A minibinder against a Sphingobium DUF2513 protein

The binder covered a patch of the DUF2513 domain-containing protein from Sphingobium, made up of an exposed loop, a neighboring pair of strands and the turn between them. The patch mixed hydrophobic side chains with lysines and arginines. All structures and binding outcomes here were computed predictions, with no experimental measurements behind them.

Target sequence: MKRDPELIRDLMLAMEGAKSAELLKVPRLVGRDRLQVEHHFRLLTEAGLVTAGYVSPDGRRWIAIRLTWRGHEYLDQIRDPQVWRLTKAAMRKTGSWSLETMAAIAKSLIVARLGFLGVDVGI

Starting binder, 66 residues: SEFERMAARYRGNPEGMRRYFRRLAEKVYAGEDRQAQVLDALAYMDSLPEEEALRLMYAAYLEAQQ

The predicted pose of the binder on its target:
């Protein structure tokens, strides 16, 4: 199953938007297959962006789910729709997919944006 | 706070907490795996110290509201 960066962002936004600090289940995403969402949740745990207080013996069920500090920082880098679009475009050009590379690209775009804010104030 | 009022109701009443948490979990979980998920959640709650179990129950309460 291929990694889907749009699904990852949507999943992390759903976890951040929950009323509870911790969840009993992985959020459902409209229009997404449950197995695909579960696969991406597992990838996010491996990357250290999410964590769970309980994992079932078969590794298929999680309880007390939350974003980690690193997960929150990552989400902040890709939250802005313009930064996100540009980050995705750059990732497609490299032909390589990596959370480390995606975070670095998003950071670079945020830094460049801060410079343009000083130039764009009058527009 | 709402948590503190709910916690006060169930502190020292582990059987009442477990029954209420089960009903909340049954509202949160759906589909063919529902009962397996509820049983996992109950087993996990049973493994926690009382204050952590109360926090998990409150989390289930918030999540059940959707």
């Amino acid at each position: 199953m291929k990694r889907d960066p749009e699904l990852i962002r949507d999943l992390m936004l759903a976890m951040e938007g929950a009323k509870s600090a911790e969840l009993l289940k992985v959020p459902r995403l409209v229009g997404r297959d449950r197995l695909q969402v579960e696969h991406h949740f597992r990838l996010l745990t491996e990357a250290g962006l999410v964590t769970a207080g309980y994992v079932s013996p078969d590794g298929r069920r999680w309880i007390a789910i939350r974003l980690t500090w690193r997960g929150h920082e990552y989400l902040d880098q890709i939250r802005d729709p313009q930064v996100w679009r540009l980050t995705k475009a750059a990732m497609r050009k490299t032909g390589s997919w990596s959370l480390e590379t995606m975070a670095a690209i998003a950071k670079s775009l945020i830094v460049a944006r801060l410079g343009f804010l000083g130039v764009d104030v009058g527009i | 706070s709402e948590f503190e009022r709910m916690a006060a109701r169930y502190r020292g009443n582990p059987e009442g907490m477990r029954r209420y948490f089960r009903r909340l979990a049954e509202k949160v979980y759906a589909g063919e795996d529902r009962q397996a998920q509820v049983l996992d959640a109950l087993a996990y709650m049973d493994s926690l110290p009382e204050e952590e179990a109360l926090r998990l129950m409150y989390a289930a309460y918030l999540e059940a509201q959707q």

At the start, binder F21, V28 and Y29 in helix 2 and A60, L62 and E63 in helix 4 met the target loop between K19 and K25. From helix 3, D40 and Y44 reached the strand region around target Y54, R61 and I63. Each step mutated the working design, meaning the best binder so far.

The binder carrying E26A/V38M was predicted to outperform the starting design. Neither position, in helices 2 and 3 respectively, touched the target steadily before or after. Elsewhere, binder E32 gained salt bridges to target K25 and R28, and the G31 backbone bonded to target R28, while binder Y44 lost target A64. The benefit may have been indirect, through how the binder's loop was presented. Both mutations were kept.

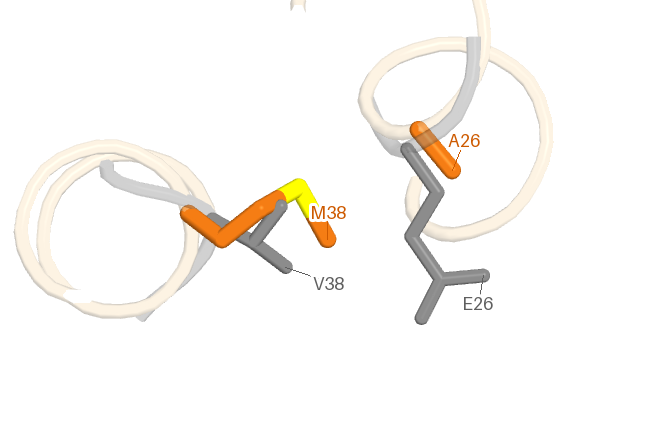
E26A/V38M, with no target residue near enough to draw; close-ups show old side chains in gray, new ones in orange and target residues in blue. Only one of the repeated predictions is pictured each time, with dashes for its possible hydrogen bonds; only those that persist from model to model count as bonds in the text.

For E32D/E63D, predicted binding was far weaker than that of the working design. Both acids became a carbon shorter. In the binder's loop, D32 lost the salt bridges to target K25, R28 and R34. D63 paired with target K25 but gave up L23 and the hydrogen bonds to the target backbone. Keeping the charge apparently could not make up for lost reach, and the pair was dropped.

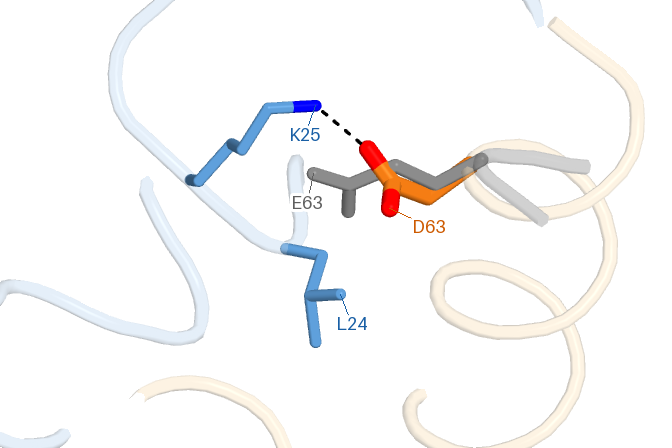
E63D beside target L24 and K25.

The Y29M/E63D variant's predicted affinity fell sharply, and no reliable binding pose emerged. Binder Y29 had rested on target L24 and K25 and hydrogen-bonded to the L24 backbone, a bond methionine cannot donate. With E63 also shortened again, neither mutation could be blamed alone.

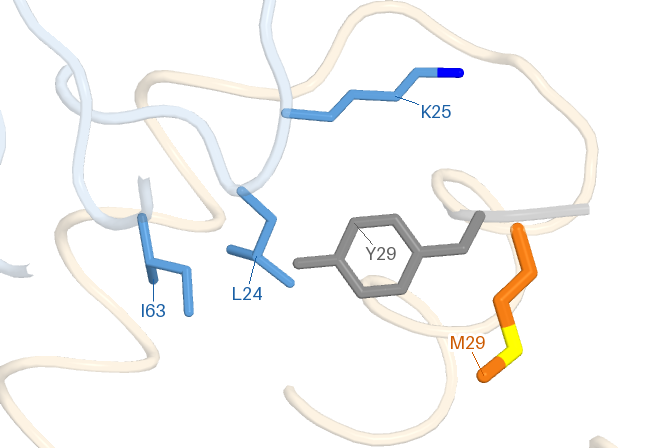
Y29M with target L24, K25 and I63.

With F21Y/E32A, the binder was predicted to roughly match the working design, which stayed in place. Y21 lay against target L24 as phenylalanine had. A32 lost the glutamate's salt bridges, but neighboring binder D33 picked up target R34, perhaps compensating. The E32 salt bridges therefore seemed dispensable in this setting.

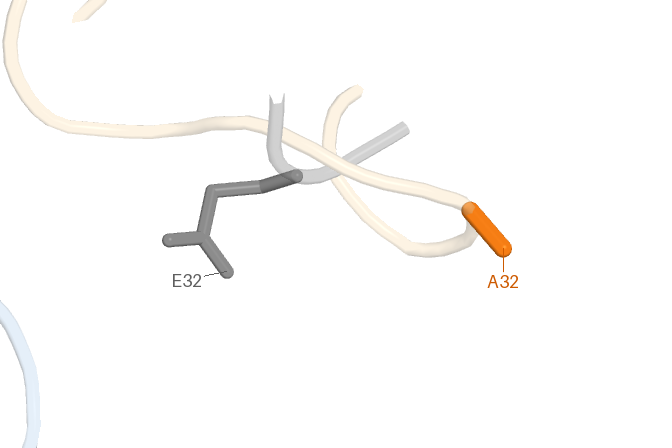
E32A, with no target residue close enough to draw.

Modelled binding of D40G/A41N was much weaker, without a dependable pose. Binder D40 had lain against target Y54 and formed a salt bridge with R61, while A41 only grazed target I63. Glycine removed the acid and tends to loosen helices, and asparagine added polar bulk beside a hydrophobic residue. Either could have hurt.

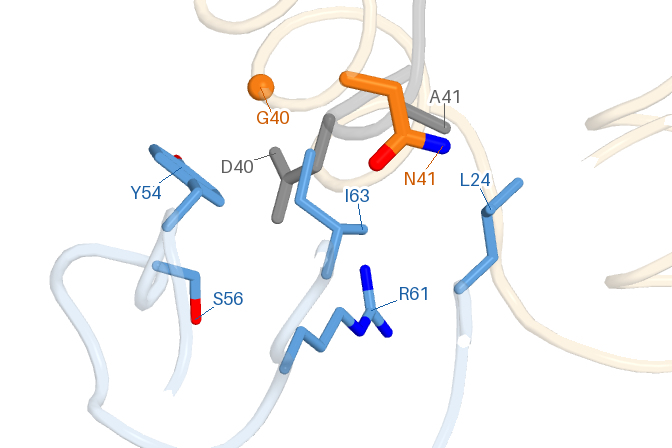
D40G/A41N near target L24, Y54, R61 and I63.

The R34E/A59N variant's predicted affinity increased. Binder R34, in helix 3, had paired with target E38 but also sat close to the like charge of target R34; E34 made no steady contact. In helix 4, A59 had only brushed target S20 and E22, whereas N59 made a backbone hydrogen bond to S20. Relief of repulsion, the new bond or both may have outweighed lost hydrogen bonds to target K25 and R28. This became the working design.

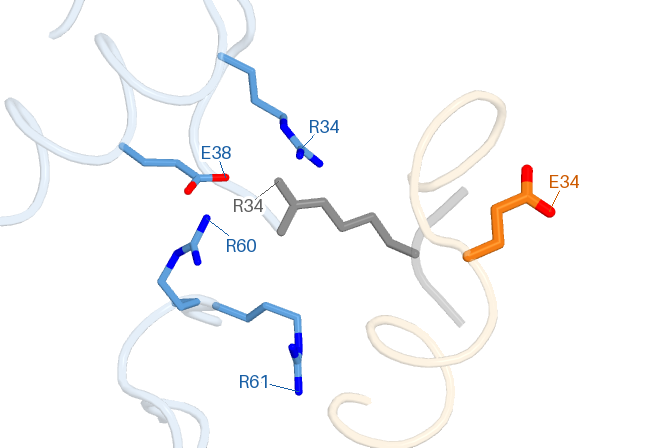
R34E with target R34, E38, R60 and R61.

The binder carrying F21Y/A41P was predicted to fall far short of the working design. Position 21 still met target L24 and position 41 still skimmed I63, but binder Q37 lost target R61 and binder Q66 lost K19. Since F21Y had been tolerated earlier, the likelier cause was proline, which interrupts backbone hydrogen bonding, within helix 3.

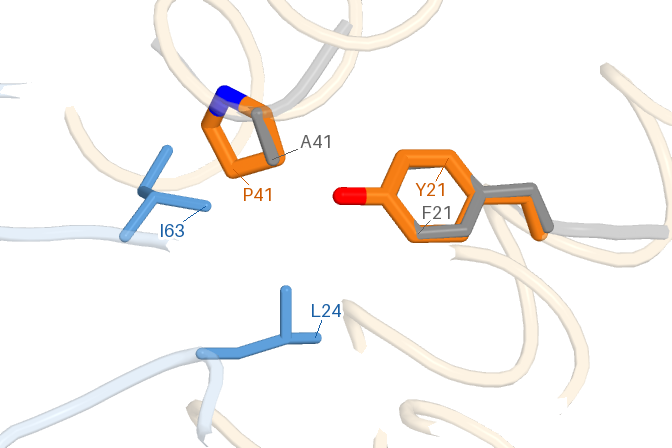
F21Y/A41P near target L24 and I63.

For F21W/E63V, computed binding was weaker. Despite its size, W21 made only marginal contact with target L24. V63 lost the glutamate's packing on target L23 and L24 and could not reproduce its hydrogen bond to the L24 backbone. Added hydrophobicity seemed a poor substitute for fit along this loop.

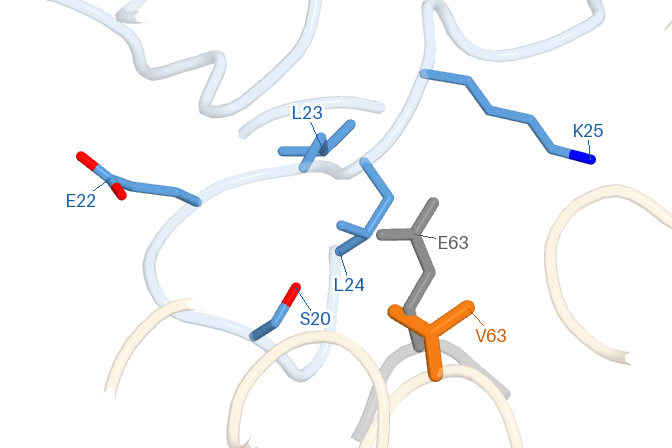
E63V beside target S20, E22, L23, L24 and K25.

The Y44M/A60W variant's expected affinity dropped steeply, and its placement on the target became uncertain. Binder Y44 had spread over target G53, Y54 and I63, and the small A60 had sat against target L24. Methionine may have covered the strands poorly, or tryptophan may have crowded the leucine.

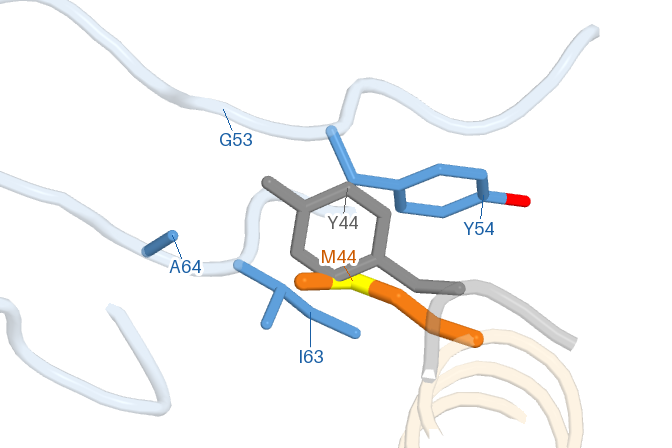
Y44M with target G53, Y54, I63 and A64.

With E32K/Y44I, the binder was predicted to do far worse than the working design. K32 placed a positive charge where glutamate had paired with target K25 and R28, and it found no steady partner. I44 retained target Y54 and I63 but lost G53. Glycine leaves a shallow surface that a flat ring probably covers better than a branched chain does.

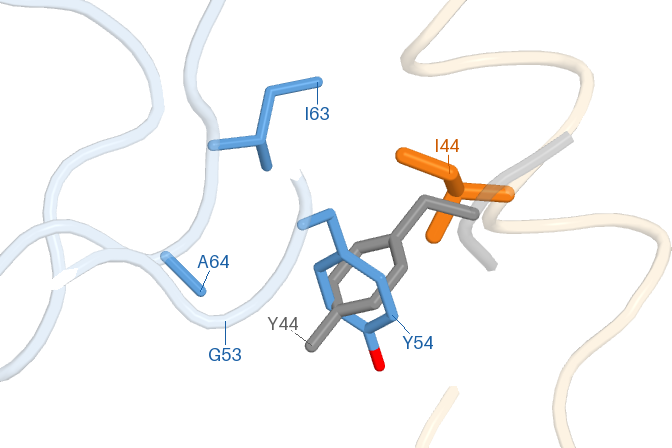
Y44I with target G53, Y54, I63 and A64.

Predicted binding of Y44H/E63P was also far weaker. The smaller, more polar H44 ring kept only target Y54. P63, a likely disruption to helix 4, touched target K19 instead of L23 and L24. New backbone bonds from binder N59 to target A21 and E22 did not rescue the variant.

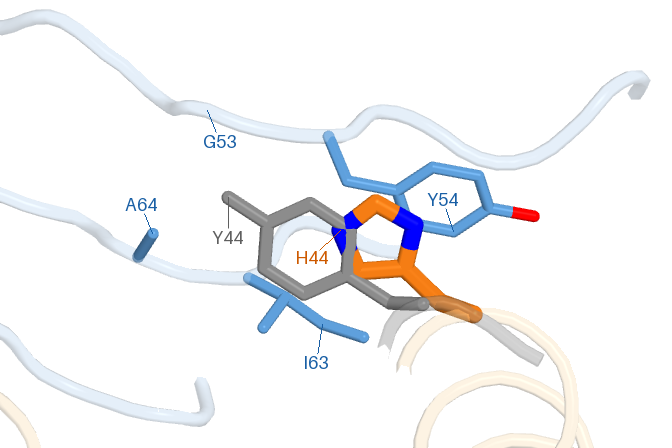
Y44H with target G53, Y54, I63 and A64.

The Y29R/D40L variant's computed affinity decreased greatly, leaving no credible pose. Arginine replaced the ring beside target K25, where it risked repulsion. Leucine, though similar in shape to aspartate, could supply neither the hydrogen bond that D40 now made to target Y54 nor its salt bridge to R61.

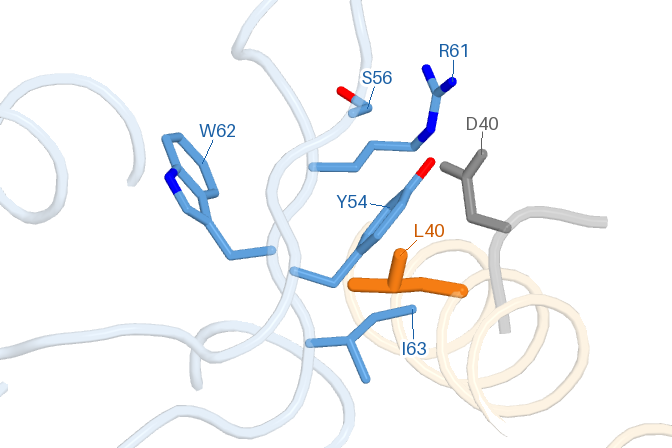
D40L near target Y54, S56, R61, W62 and I63.

The binder carrying V28A/L56D was predicted to underperform the working design by a wide margin, again with no settled pose. Binder V28 had packed against target L24 and K25, and alanine offered less surface. L56, in helix 4, had only lightly touched target L24 and I63, but a charge there may have disturbed that hydrophobic area or the binder's own fold.

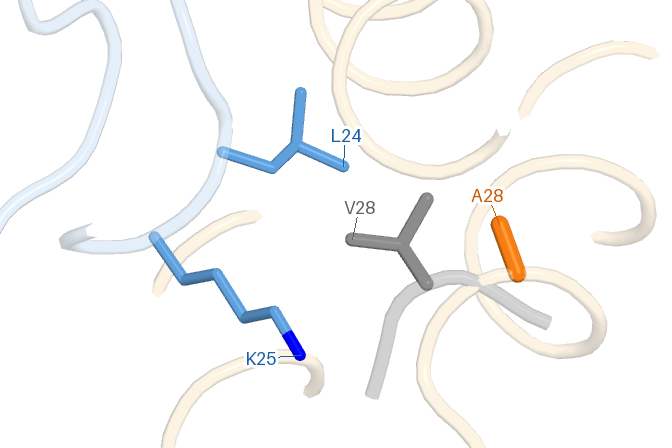
V28A beside target L24 and K25.

For Q37F/Q66R, predicted binding was stronger than that of the working design. In helix 3, Q37 had packed on target R61; F37 reached both R61 and K25, whose long side chains can lie against an aromatic face. At the binder's C-terminus, R66 lost the glutamine's contact with target K19. Binder E63 also gained a hydrogen bond to target S20 as N59 lost its own, and the G31 backbone bonded to target R34. The ring was a plausible source of the gain, though it was not tested alone. Both mutations were carried forward.

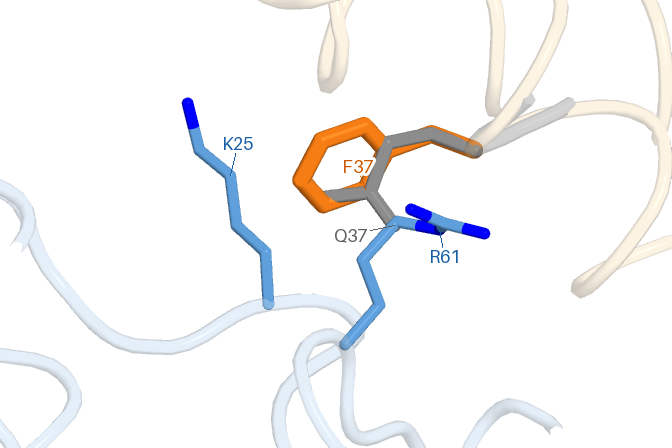
Q37F with target K25 and R61.

The E32Y/Y44R variant's predicted affinity fell substantially. Y32 traded salt bridges for packing on target K25, R28 and R34 and a hydrogen bond to the V26 backbone. R44 still covered target G53, Y54 and I63 and bonded to the G53 backbone, but lost A64. These contacts did not readily explain so large a loss, though added positive charge may have suited this basic site poorly.

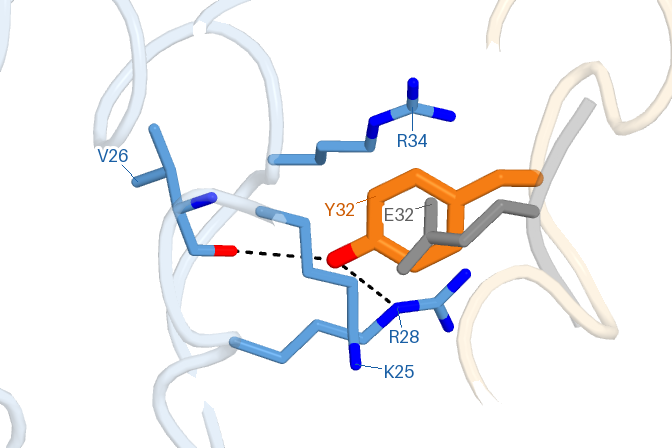
E32Y with target K25, V26, R28 and R34.

With N59K/E63I, the binder was predicted to bind less well than the working design, and its pose shifted. K59 lay against target E22 rather than S20. I63 merely brushed target S20, losing the glutamate's hydrogen bonds and its packing on L23 and L24. Binder F21 and V28 also left target L24, suggesting that E63 had helped hold the loop in register.

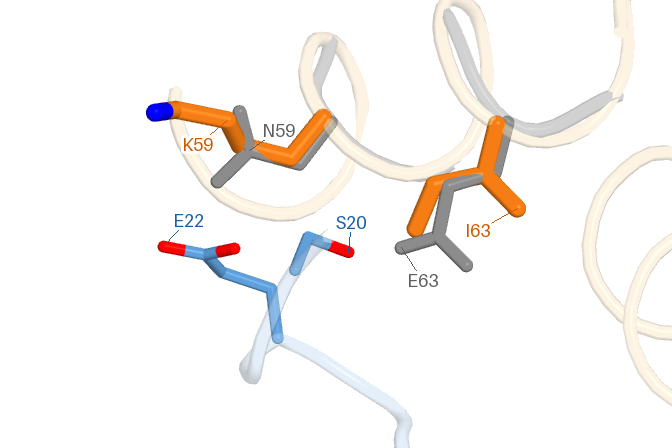
N59K/E63I near target S20 and E22.

Modelled binding of Y29N/E32D was much weaker. This time D32 kept the salt bridges to target K25, R28 and R34. N29 hydrogen-bonded to target K25 but lost both the packing on L24 and the bond to its backbone, and binder A60 also left L24. The missing tyrosine was the more likely cause.

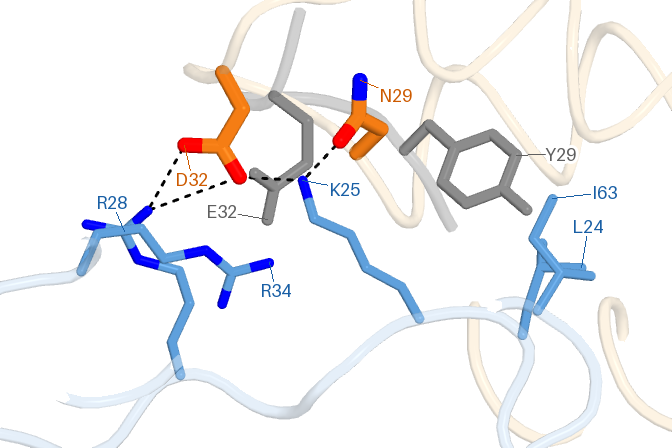
Y29N/E32D with target L24, K25, R28, R34 and I63.

The E32L/D40N variant's expected affinity decreased sharply, with no trustworthy pose. Both acids became neutral, removing the charge partners of target K25, R28, R34 and R61. Asparagine preserves aspartate's size and can still hydrogen-bond, and losing E32 had been tolerated once, so the charge at binder position 40 seemed especially important.

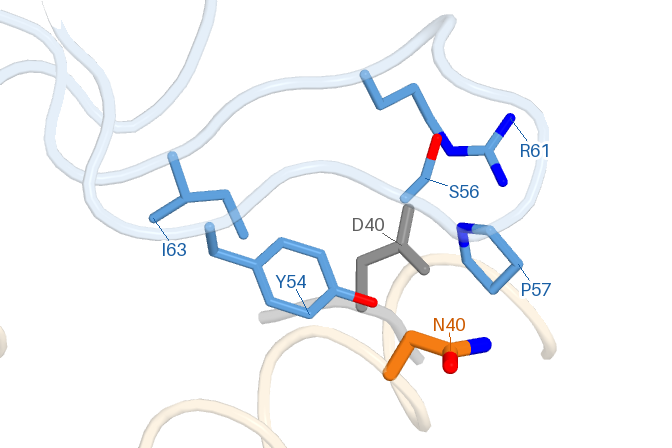
D40N near target Y54, S56, P57, R61 and I63.

The best design overall carried E26A/R34E/Q37F/V38M/A59N/Q66R. It was predicted to bind far better than the starting binder, with a confidently modelled interface.

Final binder: SEFERMAARYRGNPEGMRRYFRRLAAKVYAGEDEQAFMLDALAYMDSLPEEEALRLMYNAYLEAQR

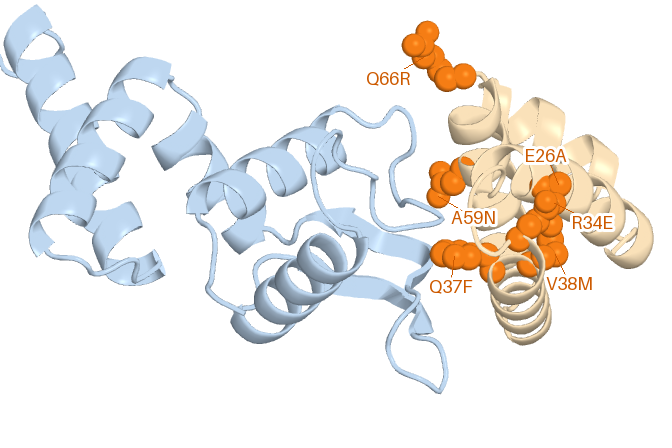
The final complex, with the target pale blue, the binder pale orange and side chains changed from the start as orange spheres.

The predictions favored a binder that gripped the target's loop and strands together, although paired mutations left each residue's role an inference. At the loop, they favored tyrosine at binder position 29 and glutamate at 63, each combining packing with a hydrogen bond to the target L24 backbone. Phenylalanine or tyrosine at 21, valine at 28 and alanine at 60 completed the surround of target L24. At the strands, they favored aspartate at 40 for target Y54 and R61, and tyrosine at 44 across target G53, Y54 and I63. Every variant that replaced Y29, D40, Y44 or E63 fared worse.

Toward the target's basic residues, the predictions favored phenylalanine at binder position 37 and glutamate at 32 and 34, although the acid at 32 was not always needed. They argued against positive charge facing that cluster, proline in the contacting helices, tryptophan crowding target L24, and hydrophobic replacements for side chains that hydrogen-bonded to the target.